# Fitting a helical minibinder to a DUF4291 protein

The site posed a problem of mixed chemistry. Aliphatic and aromatic side chains from the target's helices and strands lay beside histidine, glutamate and arginine, so a binder had to cover nonpolar surface while accommodating polar groups that are costly to remove from water. The target was a eukaryotic DUF4291 domain-containing protein, possibly a single domain of it, and the binder was a 92-residue helical miniprotein. Nothing here was measured, and every structure and effect is a prediction.

Target sequence: LSAEYDDEGVWVYQAYNEGIADWAVEHGTLGGPLFNTTRMTWIKPSFAWMLYRCGYSAKHGQERVLKLKLPHSEVASLLEACACTHGGGGSKGRVQWDPARCLYSSEGKGKSTEPRKMLRERAIQIGLSRELSERFARSILAVVDVSALARRV

Starting binder: SRMEELVRRVNAVLEELMEAARRKDLEGIRRALEELKRVVRDYPDSVRSVDEVLREVRAARTKGDKEMVVIFAYLLILELYHVFSELLKASQ

This is the structural model for those sequences.
Amino acid sequence: LSAEYDDEGVWVYQAYNEGIADWAVEHGTLGGPLFNTTRMTWIKPSFAWMLYRCGYSAKHGQERVLKLKLPHSEVASLLEACACTHGGGGSKGRVQWDPARCLYSSEGKGKSTEPRKMLRERAIQIGLSRELSERFARSILAVVDVSALARRV
Amino acid sequence: SRMEELVRRVNAVLEELMEAARRKDLEGIRRALEELKRVVRDYPDSVRSVDEVLREVRAARTKGDKEMVVIFAYLLILELYHVFSELLKASQ
Repeated sequence: LSAEYDDEGVWVYQAYNEGIADWAVEHGTLGGPLFNTTRMTWIKPSFAWMLYRCGYSAKHGQERVLKLKLPHSEVASLLEACACTHGGGGSKGRVQWDPARCLYSSEGKGKSTEPRKMLRERAIQIGLSRELSERFARSILAVVDVSALARRV
Repeated sequence: SRMEELVRRVNAVLEELMEAARRKDLEGIRRALEELKRVVRDYPDSVRSVDEVLREVRAARTKGDKEMVVIFAYLLILELYHVFSELLKASQ
């Protein structure tokens, strides 16, 4: 399993527009007038998957990619919330798998009895409800802008 | 059906794994993973996913390693819930 971590925390990834990203880099956390916790926040534990979703930083409103460090316990708590609902969400976290891979395997004939395509890439996106999104933002230990690296892929 | 029975068994072991993860019980996690591997033995990609987490359990030394085992267990739970849910839908 591919993850970047140390004894302090673990890194996750999220794309933001230029305004949100500029504020976050300056202040070392998420916040500011453009940051809206009333909407679901989606985080990605895999850097390669984030590049795929962003269209390599080409999408409007997702021009910047930030690497966000969180305490392990906060990430575990978010994942537990998702697991309790089998990824279904509600007022907790929810999970969405990479739609491009699902669409490829569900070409209407759906004859694949093997889960291989879904497992191989480990492409997962974690959606945070408002409460979890606010907690996520307060828990951030560090922010690194990796947009230049994302664009080289 | 046979697939419904398999999915029920998988989900039962995933619940055991989730309880062990909640307690941060690495030995409990290891035991649940061994059982899960037996349950999903006919699904090589699932076996590989289980074995990847087992490897992390065995290799864990630092505080960070041990915290990550819990995170990896939750990720595996989410993955296998999804995989076997899709398999069940495809069988119907």

Each mutant was made from the running best and compared with it. Target residues are identified as such, and all others belong to the binder.

## Helix 4 and its neighbors

The first mutant was F72L/I77V. Phe72 had rested against target Leu1 and Ala3, while Ile77 only grazed target Ala83. Predicted binding was essentially unchanged, and the start remained the running best. Leu72 kept target Leu1 but lost target Ala3, and Val77 stayed marginal, suggesting that the full reach of the aromatic ring was dispensable.

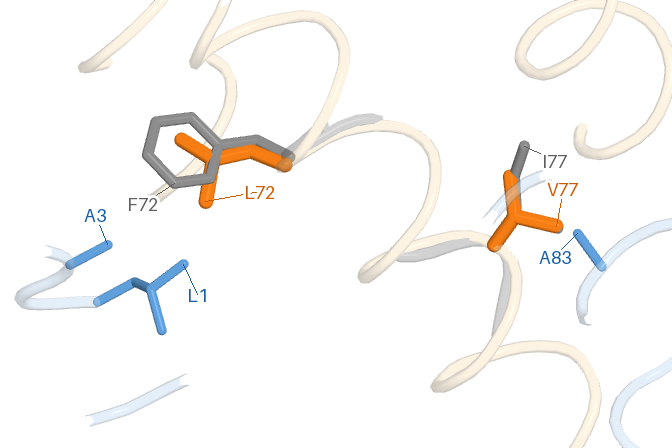
F72L/I77V beside target Leu1, Ala3 and Ala83, with old side chains in gray, new ones in orange and target residues in blue. These views use one predicted model apiece and draw its polar contacts as dashes; a bond that most other predictions lack is treated as absent in the text.

In R61I/E79M/Y81R, Arg61 had no lasting partner, Glu79 had touched target Leu119 and formed a salt bridge with target Arg122, and Tyr81 had lain against target His86. The set was expected neither to help nor to hurt, and was not kept. In a shifted pose, Met79 met target Trp97 and Met118, while Arg81 kept target His86 and hydrogen-bonded to the backbone of target Ala83. These gains may have offset the lost salt bridge and the lost hydrogen bonds from Gly64 and Asp65 to target Asp7 and Tyr5.

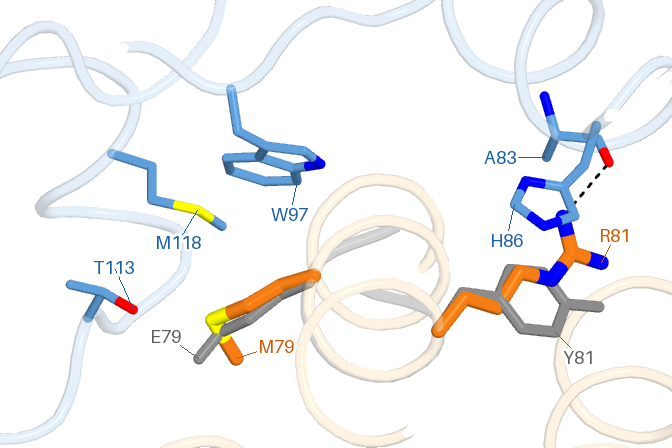
E79M/Y81R near target Ala83, His86, Trp97 and Met118, with the old binder laid onto the new pose.

E67V/L80I/A90K replaced Glu67, which leaned on target His72, and two residues without steady target contacts. This mutant was a poorer predicted binder. Val67 still reached target His72, but the binder moved and its loop again lost the bonds to target Asp7 and Tyr5. That loss had been tolerated in the previous mutant, so the contacts gave no clear explanation.

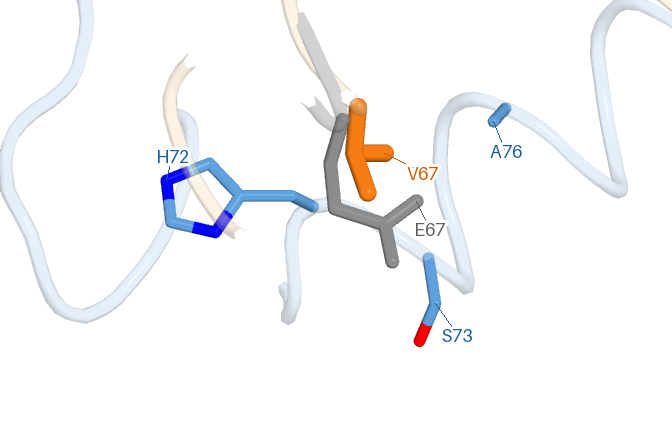
E67V beside target His72, Ser73 and Ala76, with the old binder superimposed on the new pose.

E67K/I71W/E79Q changed both glutamates along with Ile71, which had nestled among target His72, Val75 and Ala76. The modelled interface deteriorated. The pose shifted, with Trp71 spreading across target Ala3, Pro45, Val75, Leu79 and Leu119. Lys67 stayed on target His72, and Gln79 met target Trp97 and Pro115. The indole may have been too large for the space isoleucine had filled, although its effect was not isolated.

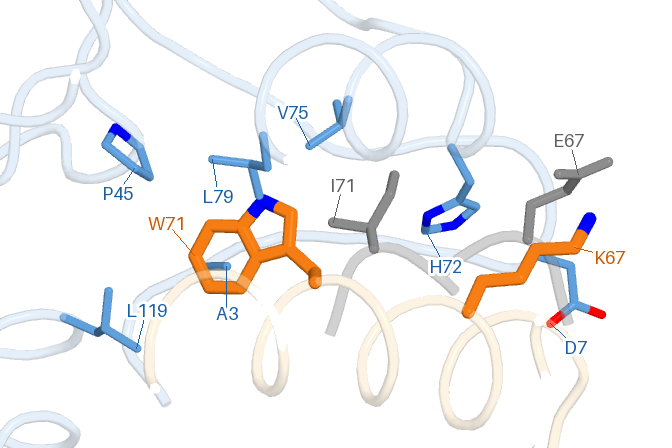
I71W/E67K among target Ala3, Pro45, His72, Val75, Leu79 and Leu119.

## Helix 3 and the polar margin

Before E52F/K63I/L87I, Glu52 had brushed target Leu1, Lys63 had hydrogen-bonded to the backbone of target Asp7, and Leu87 had no regular partner. The mutant was predicted to bind about as well as the start and was set aside. Phe52 found no stable contact, Ile63 could not make the side-chain hydrogen bond, and a shift took Phe72 off target Leu1 and Ala3. The lysine's bond therefore seemed inessential.

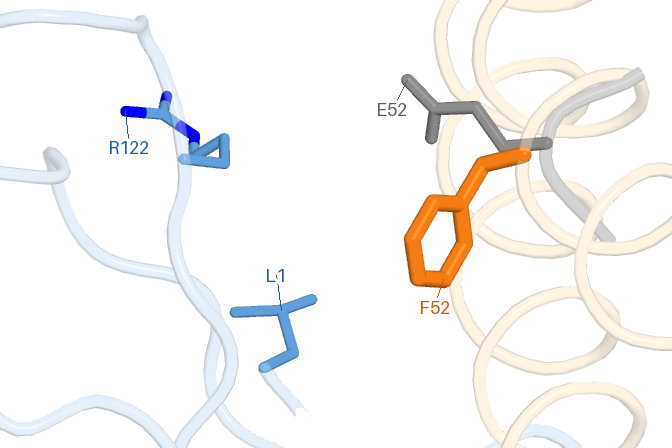
E52F with target Leu1 and Arg122.

S49D/E79Q altered Ser49, which had no steady contact, and removed the charge that paired Glu79 with target Arg122. It made little difference to predicted binding, so the start was retained. Asp49 remained unengaged, and Gln79 settled against target Trp97 as the pose moved. The salt bridge appeared replaceable, which pointed toward E67K or I71W as the cause of the earlier decline involving E79Q.

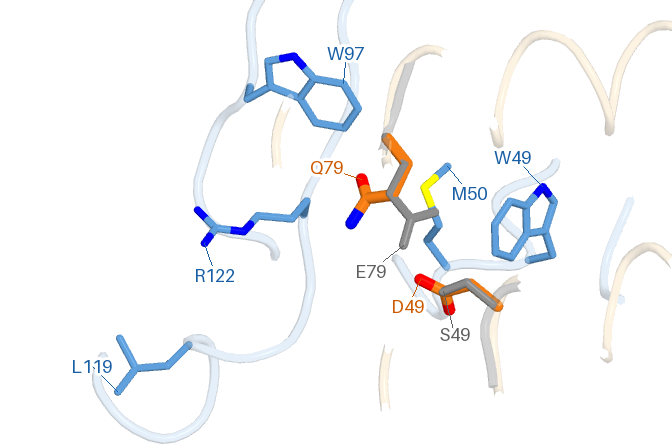
E79Q/S49D near target Trp49, Met50, Trp97, Leu119 and Arg122.

## Along the target helix

In M18K/Y74L/H82R, Met18 had touched target Ala83, Tyr74 had covered target Ala76, Leu79 and Glu80, and His82 had met target Trp97. The combination was predicted to strengthen binding and became the running best. Leu74 and Arg82 kept their predecessors' partners, Lys18 came away from the target, and a shift brought Leu75 onto target Val95. The smaller leucine at 74 may have let helix 4 seat more snugly, but the three changes could not be credited separately.

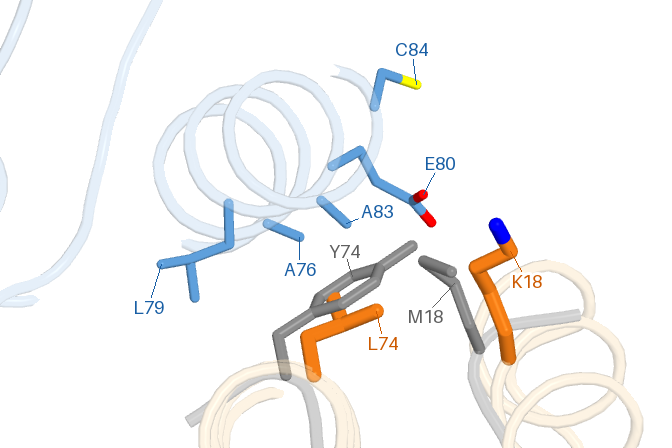
Y74L/M18K beside target Ala76, Leu79, Glu80, Ala83 and Cys84.

E67W/L74P/Y81L replaced that new leucine, together with Glu67 on target His72 and Tyr81 on target His86. These changes were expected to hurt. Trp67 touched target His72 and Ser73, but Pro74 retained only target Leu79, Leu81 had no steady partner, and Met68 lost target Val10. Proline lacks the amide hydrogen that a helix needs, so distortion of helix 4 was a likely contributor.

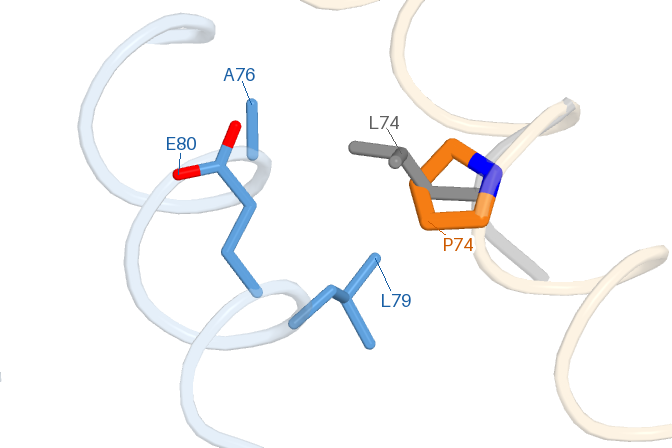
L74P opposite target Ala76, Leu79 and Glu80.

## The connecting loop and the face of helix 4

K63R/G64H/Y81R changed Lys63 and Gly64, both hydrogen-bonded to target Asp7, and Tyr81, which lay on target His86. The mutant was predicted to bind worse. His64 pressed against target Asp7 and His72, Arg63 disengaged, and Arg81 bonded to the backbone of target Ala83. In the altered pose, Leu75 left target Val95 and Arg22 lost its salt bridge to target Glu80. A side chain at 64 may have crowded a turn suited to glycine.

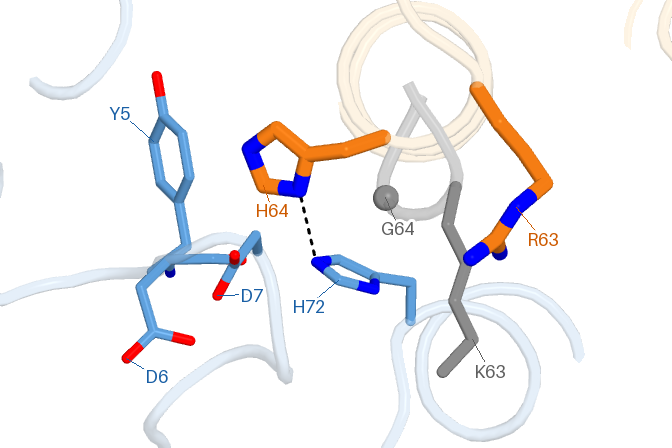
G64H/K63R near target Tyr5, Asp6, Asp7 and His72.

I71T/F72W/E79I acted on Ile71, seated against target His72, Val75 and Ala76, on Phe72 at target Leu1, and on Glu79, by then at target Trp97. The result was a poorer predicted binder. Thr71 only skimmed target Val75 and Leu79 in a shifted pose, although Trp72 spanned target Leu1, Ser2 and Ala3 and Ile79 kept target Trp97. Taken with the earlier tryptophan at 71, this suggested that the position preferred a medium-sized nonpolar side chain.

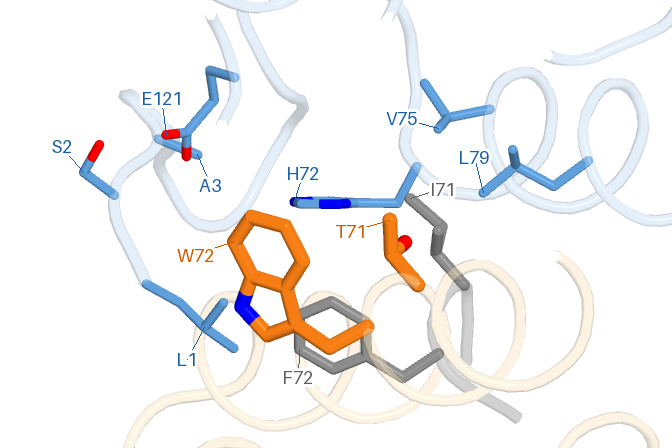
I71T/F72W with target Leu1, Ser2, Ala3, His72, Val75 and Leu79.

E67N/Y81Q put neutral amides in place of Glu67, against target His72, and Tyr81, against target His86. The modelled interface improved, and both changes were carried forward. Asn67 stayed on target His72 and Met68 regained contact with it, while Gln81 had no steady partner and Ile71 lost target Ala76. A small polar residue may suit the histidine's surroundings better than valine, lysine or tryptophan had, though the contacts alone did not explain the gain.

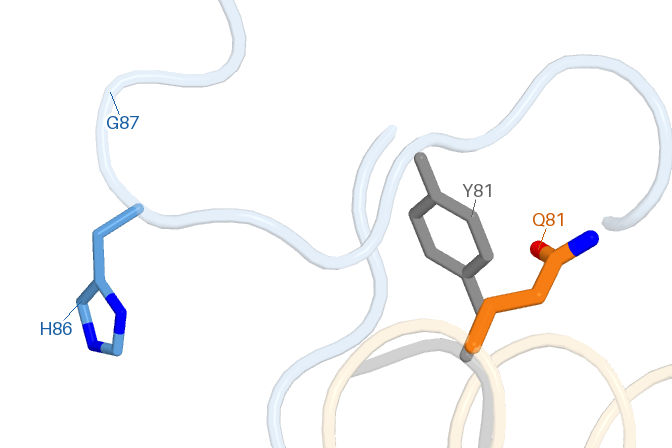
Y81Q beside target His86 and Gly87.

L74I/L78F exchanged two leucines, Leu74 on target Ala76, Leu79 and Glu80, and Leu78 on target Cys82 and Val95. This pair was predicted to weaken binding greatly. Ile74 kept the same partners and Phe78 added target Leu79 and Ala83, but the binder shifted and Arg22 parted from target Glu80. Shape probably mattered more than added contact, since either a branch near the backbone or a rigid ring could have disturbed the fit between the helices.

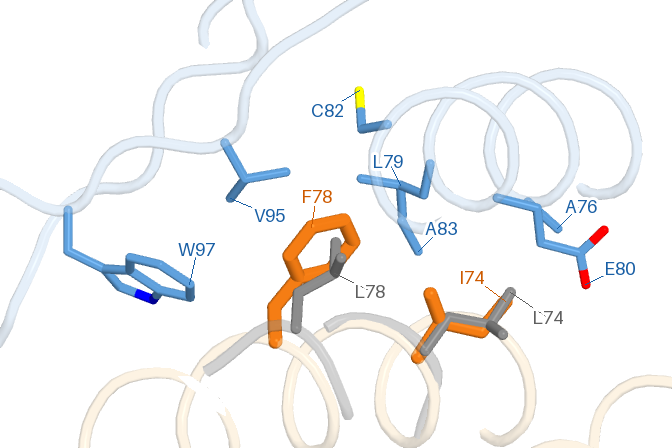
L78F/L74I against target Ala76, Leu79, Glu80, Cys82, Ala83 and Val95.

In F72L/L75I/R82F, Phe72 had touched target Leu1, Leu75 had reached target Leu79, Val95 and Ile124, and Arg82 had only grazed target Cys84 and His86. The mutant was predicted to bind worse. Leu72 kept target Leu1 and Phe82 found target Trp97, but Ile75 held only target Leu79. Because F72L had been tolerated earlier, the likelier causes were the lost reach from position 75 to the target's strands or the phenylalanine at 82.

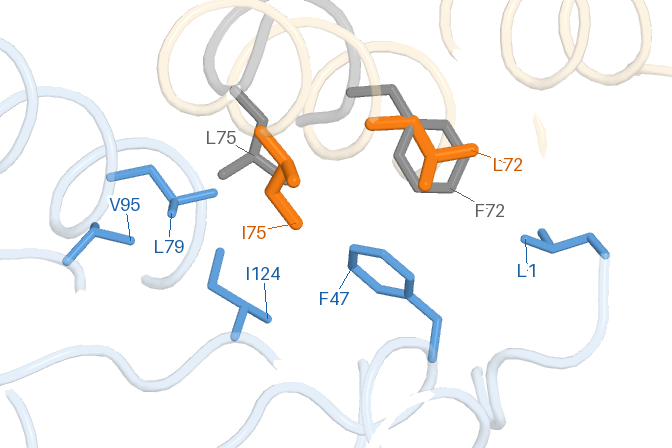
L75I/F72L among target Leu1, Phe47, Leu79, Val95 and Ile124.

G64I/R82F replaced Gly64, whose backbone bonded to target Asp7, and the lightly engaged Arg82. The modelled interface deteriorated sharply. Ile64 lodged against target Asp7 and His72, and Phe82 again met target Trp97. As the pose moved, Asp65 lost target Tyr5 and Leu75 lost target Ile124. Bulk at 64 may have displaced the binder, as with histidine, although R82F could also have contributed.

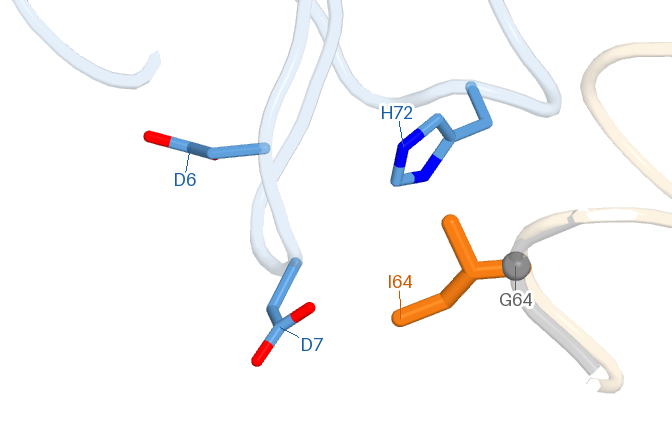
G64I near target Asp6, Asp7 and His72, with the old binder overlaid on the new pose.

R61V/D65N/V69A changed Asp65, hydrogen-bonded to target Tyr5, and two residues with no lasting target contact. It was a better predicted binder and became the running best. Val61 and Ala69 stayed unengaged, and Asn65 scarcely reached target Tyr5. The links from Gly64 to target Asp7 and from Arg22 to target Glu80 disappeared. On helix 3, however, Ser49 gained a backbone hydrogen bond to target Arg122, and Glu52 bonded to the backbone of target Leu1. The benefit was probably indirect, perhaps through adjusted packing within the binder.

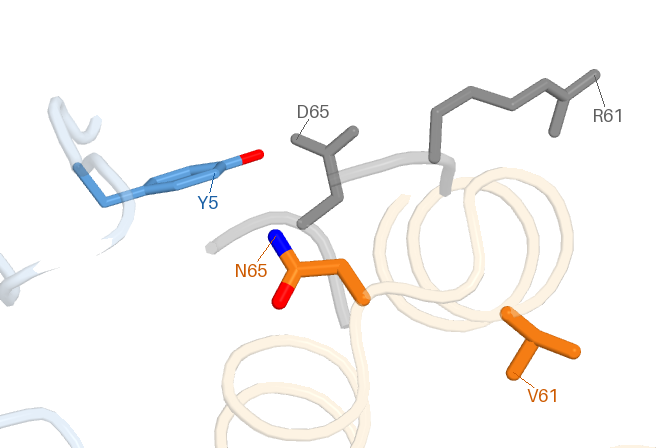
D65N/R61V with target Tyr5.

## The interface as a whole

The overall best design carried M18K/R61V/D65N/E67N/V69A/Y74L/Y81Q/H82R. It was a far better predicted binder than the start, and its interface was modelled with confidence.

Final binder: SRMEELVRRVNAVLEELKEAARRKDLEGIRRALEELKRVVRDYPDSVRSVDEVLREVRAAVTKGNKNMAVIFALLLILELQRVFSELLKASQ

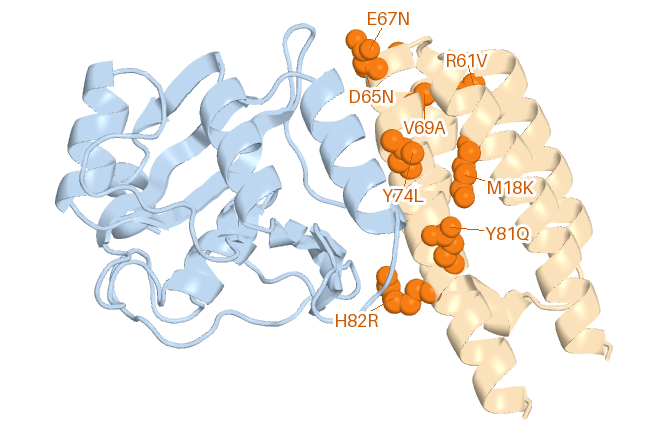
The final complex, with the target in pale blue, the binder in pale orange and side chains that differ from the start as orange spheres.

The predictions favored an aliphatic stripe along helix 4. Ile71 fitted target His72, Val75 and Ala76, while Leu74, Leu75 and Leu78 together covered target Leu79, Cys82, Ala83, Val95 and Ile124. Nonpolar Met68 and Phe72 extended this surface over target Leu1, Tyr5 and Val10, with leucine tolerated at 72.

Around the stripe, the favored residues were mostly polar: a small amide at 67 beside target His72, Ser49 and Glu52 toward target Arg122, and Glu79 between target Trp97 and Arg122. Glutamine or methionine could stand in at 79, and the loop's hydrogen bonds appeared expendable.

Because changes always came in groups, the cautions are inferences. The predictions favored keeping glycine at 64 and avoiding tryptophan or threonine at 71, proline at 74, isoleucine at 74 or 75, and phenylalanine at 78 or 82. On this target, they preferred side chains that matched the available space to larger ones that touched more of it.